Client: Which surface of the target does this nanobody cover? The target is a DUF3237 domain-containing protein from Actinomycetota.

Target: MPTLTSLCTIVVTLDFTPIGKVGTGLRIDVPFSGVATSSHWDGERPVEGVDYVTIDGNGIQQLDIRGRIGTGKEVVSYRAVGRGNEAGPMELLVFETANEELAHLNSTIAVAVGSVDGNQLTLDVSAVER

Starting nanobody: QVQLVESGGGLVQAGGSLRLSCAASGSIDKFYEMGWYRQAPGKQRELVAAIRFNGRTNYGDFVKGRFTISRGNAKNTVYLQMNSLSVEDTAVYYCAADFFPYHSKDPDYWGQGTQVTVSS

Consultant: It covers a patch of strands and adjoining loops. Every structure and binding outcome here comes from computation, not measurement. Numbering runs sequentially along each chain, without an antibody scheme. Mutated residues are the binder's, and the partners they touch are the target's.

Client: Phe53 in CDR2 touches target Gly25, Leu26, Ile55 and Asp56, and its backbone hydrogen-bonds to Lys21. What does phenylalanine 53 to methionine do to affinity?

Consultant: It lowers predicted affinity sharply, so the parent sequence, our best so far, stands. No reliable pose emerges; perhaps a flexible chain cannot replace the flat ring.

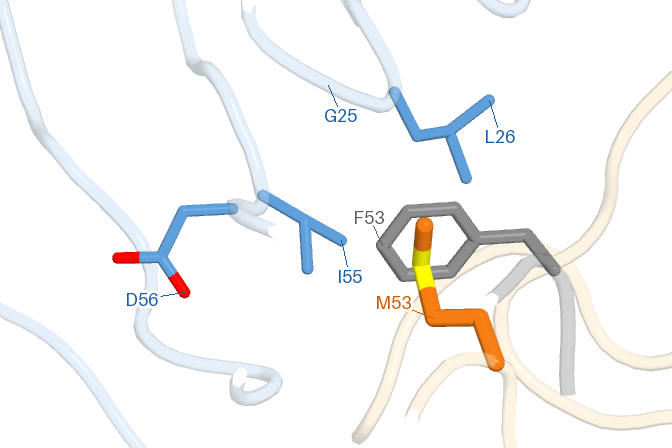
Phenylalanine 53 to methionine beside target Gly25, Leu26, Ile55 and Asp56, with the old side chain gray, the new orange and the target blue. Each close-up shows one of several predicted models, with close polar atoms joined by dashes; some don't hold up in repeat predictions, and the text doesn't count them.

Client: His103 in CDR3 has no steady partner. Does the histidine 103 to arginine candidate hold on more tightly?

Consultant: Seemingly yes, by prediction, and it becomes the parent sequence. Arg103 lies against target Glu86, forming a salt bridge and a backbone hydrogen bond, while binder Ser104 engages Val116 and Asp117. A long, positive side chain probably anchors the loop at this acidic spot.

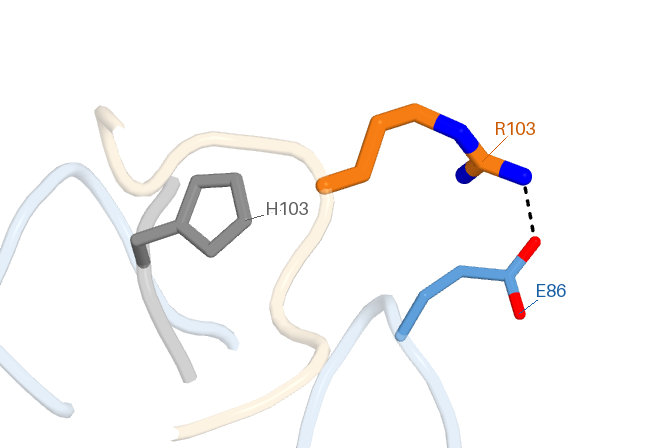
Histidine 103 to arginine beside target Glu86, with the old binder overlaid on the new pose.

Client: Tyr32 in CDR1 touches target Leu26 and Ile55; Phe100 in CDR3 touches Phe16, Ile28, Val30, Val53 and Gln61. How would you describe the impact of tyrosine 32 to tryptophan plus phenylalanine 100 to tryptophan?

Consultant: Negative, the predictions suggest, so neither is kept. Trp100 retains those partners and adds Ile55, but Trp32 trades Leu26 for Gly57 and Gly59, and binder Phe53 loses its bond to Lys21. The larger rings may disturb the fit, though either could be responsible.

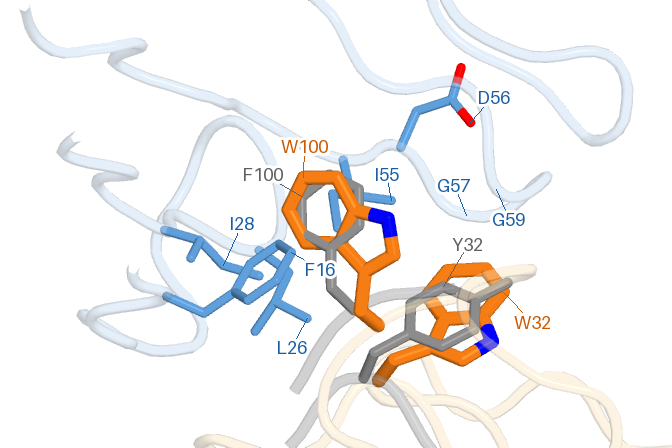
Tyrosine 32 and phenylalanine 100 to tryptophan, near target Phe16, Leu26, Ile28 and Ile55.

Client: Lys30 in CDR1 rests on target Pro18, and Lys105 in CDR3 on Phe16. True or false: lysine 30 to leucine with lysine 105 to arginine would cost some binding.

Consultant: False; predicted binding improves, and both carry forward. Leu30 stays on Pro18, while Arg105 keeps Phe16, reaches Gly118 and hydrogen-bonds to Asn119. Leucine may suit the nonpolar proline, and arginine offers more hydrogen-bond donors, but their contributions cannot be separated.

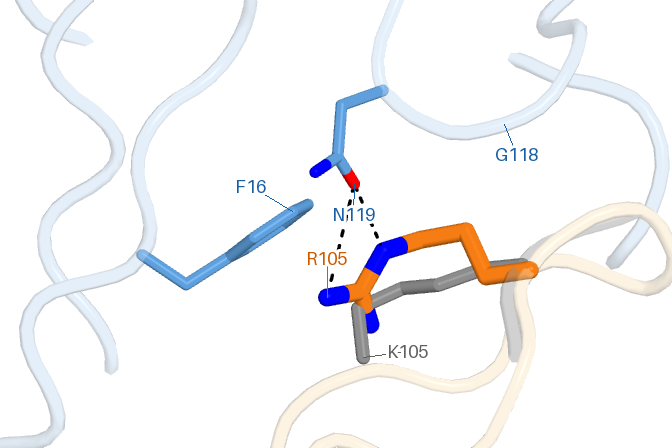
Lysine 105 to arginine beside target Phe16, Gly118 and Asn119.

Client: Ser104 in CDR3 hydrogen-bonds to the backbone of target Val116 and Gly118 and touches Asp117. True or false: the serine 104 to asparagine candidate binds less tightly than the parent sequence.

Consultant: False; computed binding is roughly equal, and serine stays. Asn104 exchanges those bonds for one to Asp117, and binder Arg103 gains a backbone bond with Gly118, plausibly an even trade.

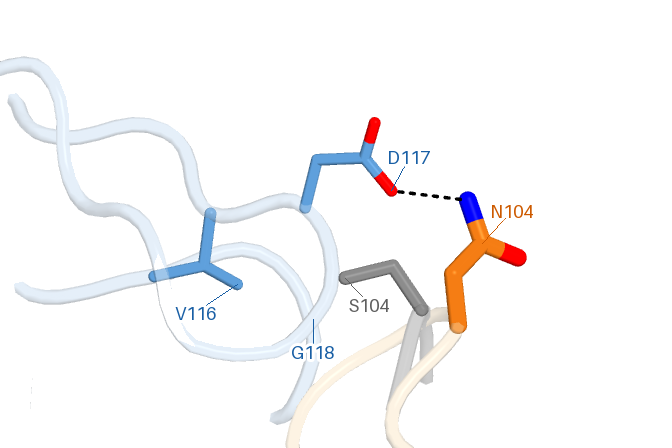
Serine 104 to asparagine beside target Val116, Asp117 and Gly118.

Client: Asp29 in CDR1 lies against target Lys21, their backbones hydrogen-bonded; Phe99 in CDR3 touches Phe16 and Pro18. True or false: aspartate 29 to tyrosine with phenylalanine 99 to leucine would outperform the parent sequence.

Consultant: True, it is predicted to, and both mutations are adopted. Each position keeps its partners, and binder Phe53 now leans on Lys21. Such similar contacts do not clearly explain the gain or reveal which mutation supplies it.

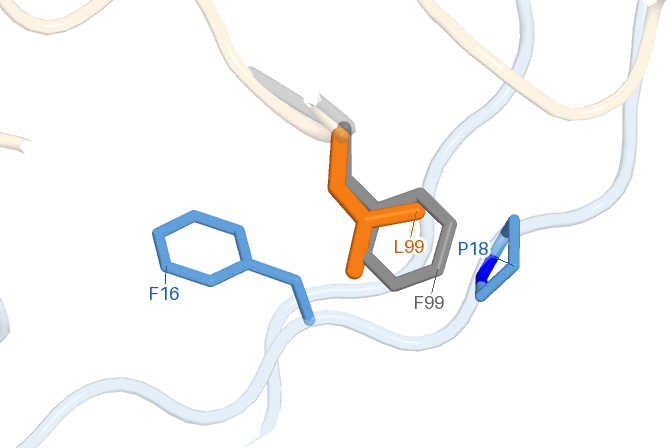
Phenylalanine 99 to leucine beside target Phe16 and Pro18.

Client: Phe53 now touches target Lys21, Gly25, Leu26, Ile55 and Asp56. What does phenylalanine 53 to alanine do to affinity?

Consultant: It greatly lowers expected affinity, so phenylalanine remains. As with methionine, the binder cannot be placed with confidence. Both replacements are nonpolar, which suggests that the ring's size and shape matter beyond its greasiness.

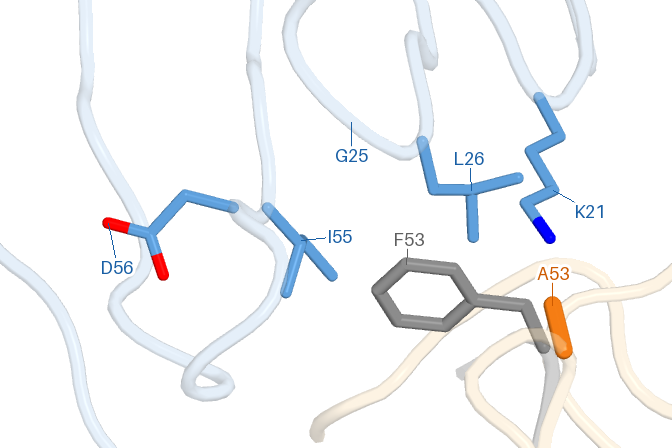
Phenylalanine 53 to alanine, overlaid on the earlier pose, near target Lys21, Gly25, Leu26, Ile55 and Asp56.

Client: Arg56 in CDR2 grazes target Asn58; Tyr102 in CDR3 touches Phe16, Glu86, Gly88 and Val116. Does arginine 56 to histidine with tyrosine 102 to valine give a tighter hold?

Consultant: Seemingly not; the modelled grip loosens, and both are dropped. His56 has no lasting contact, Val102 reaches only Val116, and binder Ser104 lets go of Val116 and Asp117. Losing tyrosine's broad ring is a plausible cause, though it is not tested alone.

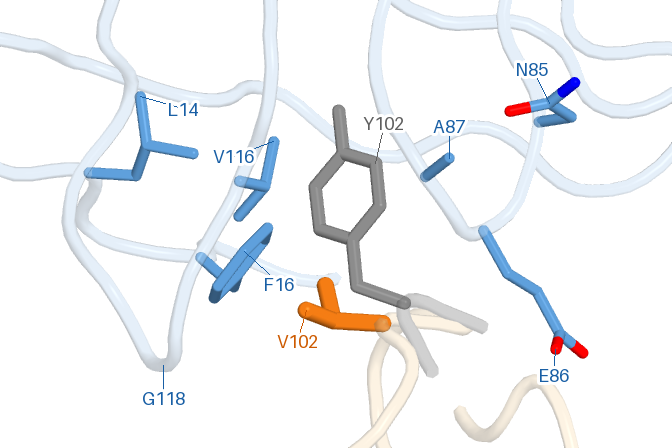
Tyrosine 102 to valine near target Leu14, Phe16, Glu86 and Val116.

Client: Tyr29 touches target Lys21 and shares a backbone hydrogen bond with it. How would you describe the impact of tyrosine 29 to proline?

Consultant: Most likely negative for predicted binding, so tyrosine stays. Pro29 moves to Pro18 and Ile19, while binder Leu30 shifts from Pro18 to Lys21 and Leu26. Proline restricts the backbone and lacks an amide hydrogen, which may explain the lost bond and the rearrangement.

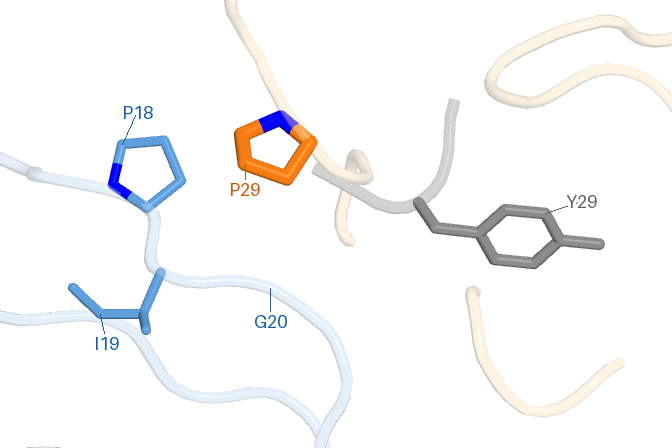
Tyrosine 29 to proline near target Pro18, Ile19 and Gly20, with the old binder overlaid on the new pose.

Client: Phe100 sits among target Phe16, Ile28, Val53, Ile55 and Gln61. True or false: phenylalanine 100 to serine would cost some binding.

Consultant: True, predicted binding falls, and the parent sequence stands. Ser100 touches only Phe16. A small polar group probably leaves this hydrophobic patch unfilled, and a new salt bridge from binder Arg52 to Glu86 apparently cannot compensate.

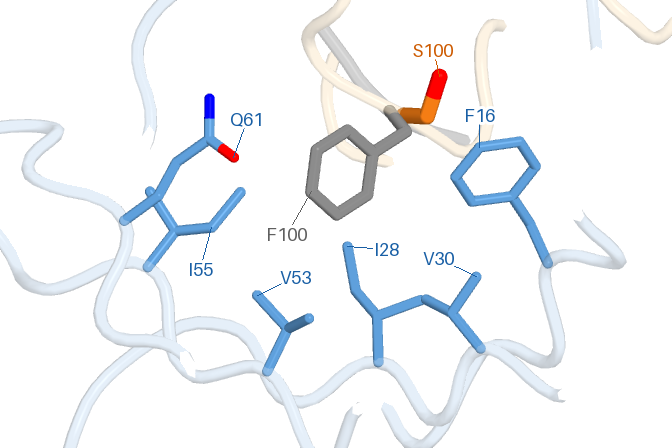
Phenylalanine 100 to serine among target Phe16, Ile28, Val30, Val53, Ile55 and Gln61.

Client: Phe31 in CDR1 only brushes target Leu26. True or false: the phenylalanine 31 to tyrosine candidate binds less tightly than the parent sequence.

Consultant: False; modelled binding is about level, and phenylalanine is retained. Tyr31 also just skims Leu26, so its hydroxyl seems to find nothing useful.

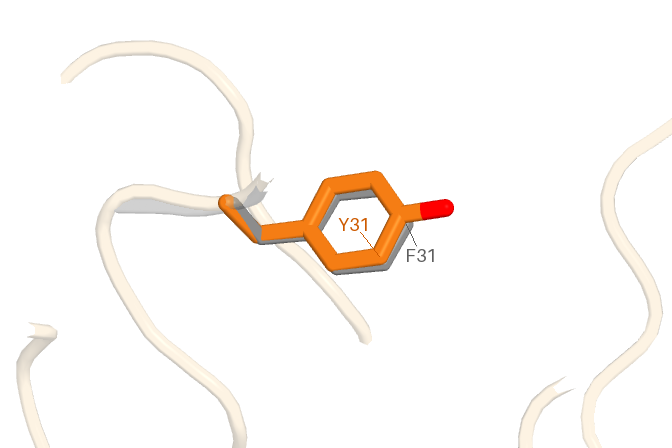
Phenylalanine 31 to tyrosine, with no target residue close enough to draw.

Client: Ser104 still bonds to the backbone of target Val116 and Gly118, beside Asp117. True or false: serine 104 to aspartate would outperform the parent sequence.

Consultant: False, it is expected to underperform badly and is discarded. Asp104 hardly reaches Val116 and Gly118. Since similarly sized, neutral asparagine is tolerated, the likely trouble is a negative charge near Asp117 and a side chain unable to donate hydrogen bonds.

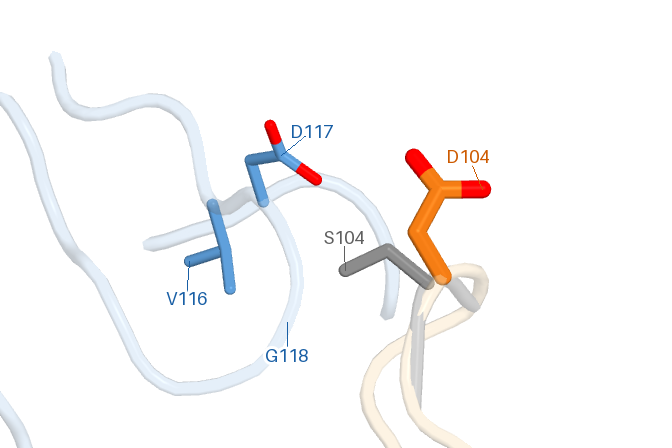
Serine 104 to aspartate beside target Val116, Asp117 and Gly118.

Client: Tyr29 remains paired with target Lys21. What does tyrosine 29 to phenylalanine do to affinity?

Consultant: It lowers computed affinity steeply, so tyrosine stays. Phe29 leaves Lys21 for Pro18; binder Phe53 loses Lys21 and Gly25, and binder Tyr102 loses Glu86. As with proline, losing the backbone bond may matter, but the contacts do not explain why removing a hydroxyl does so much.

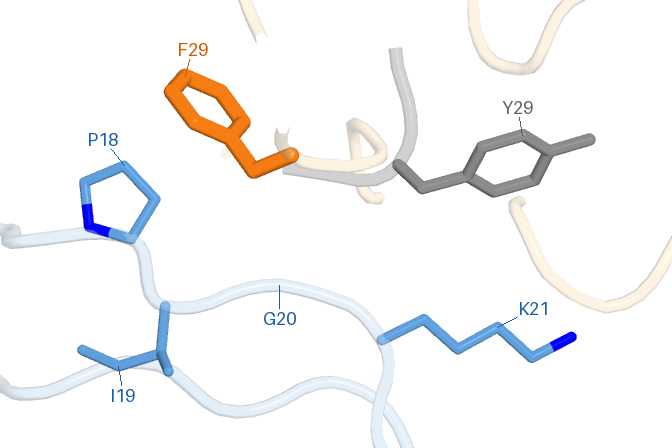
Tyrosine 29 to phenylalanine near target Pro18, Ile19, Gly20 and Lys21.

Client: Leu99 touches target Phe16 and Pro18, and Arg103 forms its salt bridge with Glu86. Does leucine 99 to aspartate with arginine 103 to serine hold on more tightly?

Consultant: Seemingly not; the predicted grip is far looser, and neither is kept. The binder sits differently, with Asp99 grazing Lys21 and Ser103 lacking a stable partner. Putting charge at a nonpolar contact and removing the salt bridge could both contribute.

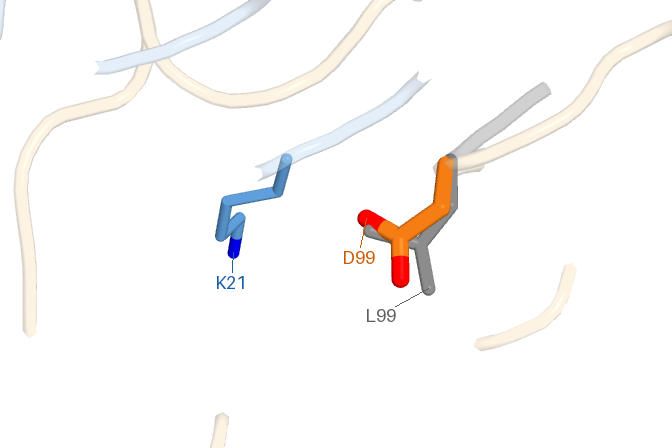
Leucine 99 to aspartate near target Lys21, with the old binder overlaid on the new pose.

Client: Arg103 holds target Glu86, while Arg105 meets Phe16, Gly118 and Asn119. How would you describe the impact of arginine 103 to threonine plus arginine 105 to lysine?

Consultant: Strongly negative, by prediction, so both arginines remain. Neither replacement makes steady contact, and binder Ser104 loses Val116 and Asp117. This stretch of CDR3 probably loses its anchoring, though neither mutation can be blamed alone.

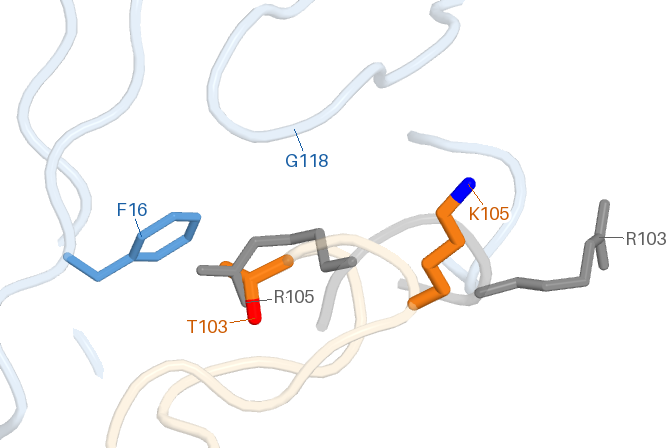
Arginine 103 to threonine and arginine 105 to lysine near target Phe16 and Gly118, with the old binder overlaid on the new pose.

Client: Which design comes out best overall?

Consultant: The one carrying Tyr29, Leu30, Leu99, Arg103 and Arg105. It is predicted to bind far better than the start, with a confidently modelled interface.

Final nanobody: QVQLVESGGGLVQAGGSLRLSCAASGSIYLFYEMGWYRQAPGKQRELVAAIRFNGRTNYGDFVKGRFTISRGNAKNTVYLQMNSLSVEDTAVYYCAADLFPYRSRDPDYWGQGTQVTVSS

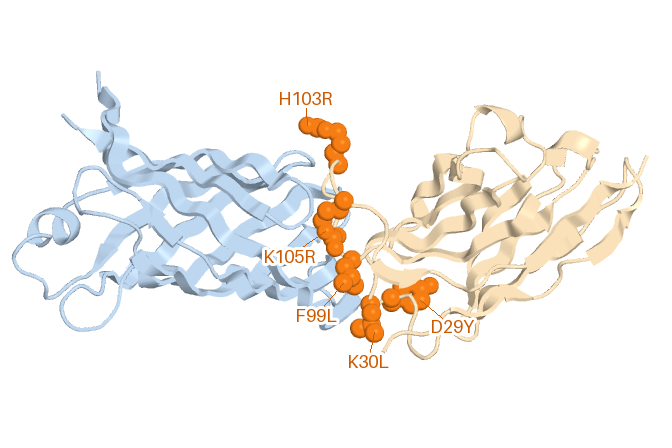
The final complex, with the target pale blue, the binder pale orange and side chains that differ from the start as orange spheres.

Client: What does this target want from a binder?

Consultant: The predictions favor aromatic rings over its nonpolar strands: binder Phe53 on target Leu26 and Ile55, Phe100 among Phe16, Ile28 and Val53, and probably Tyr102 by Val116. At the acidic loops, they favor arginine at binder position 103 for Glu86 and a neutral hydrogen-bond donor, serine or asparagine, at 104. Binder Tyr29, backbone-paired with Lys21, Leu30 and Leu99 on Pro18, and Arg105 reaching Asn119 also fit, though each arrives alongside another mutation.

They argue against methionine or alanine at binder position 53, serine at 100, aspartate at 104, proline or phenylalanine at 29, and tryptophans at 32 and 100 together. Even a conservative swap deserves caution, since it can shift contacts well beyond its own position.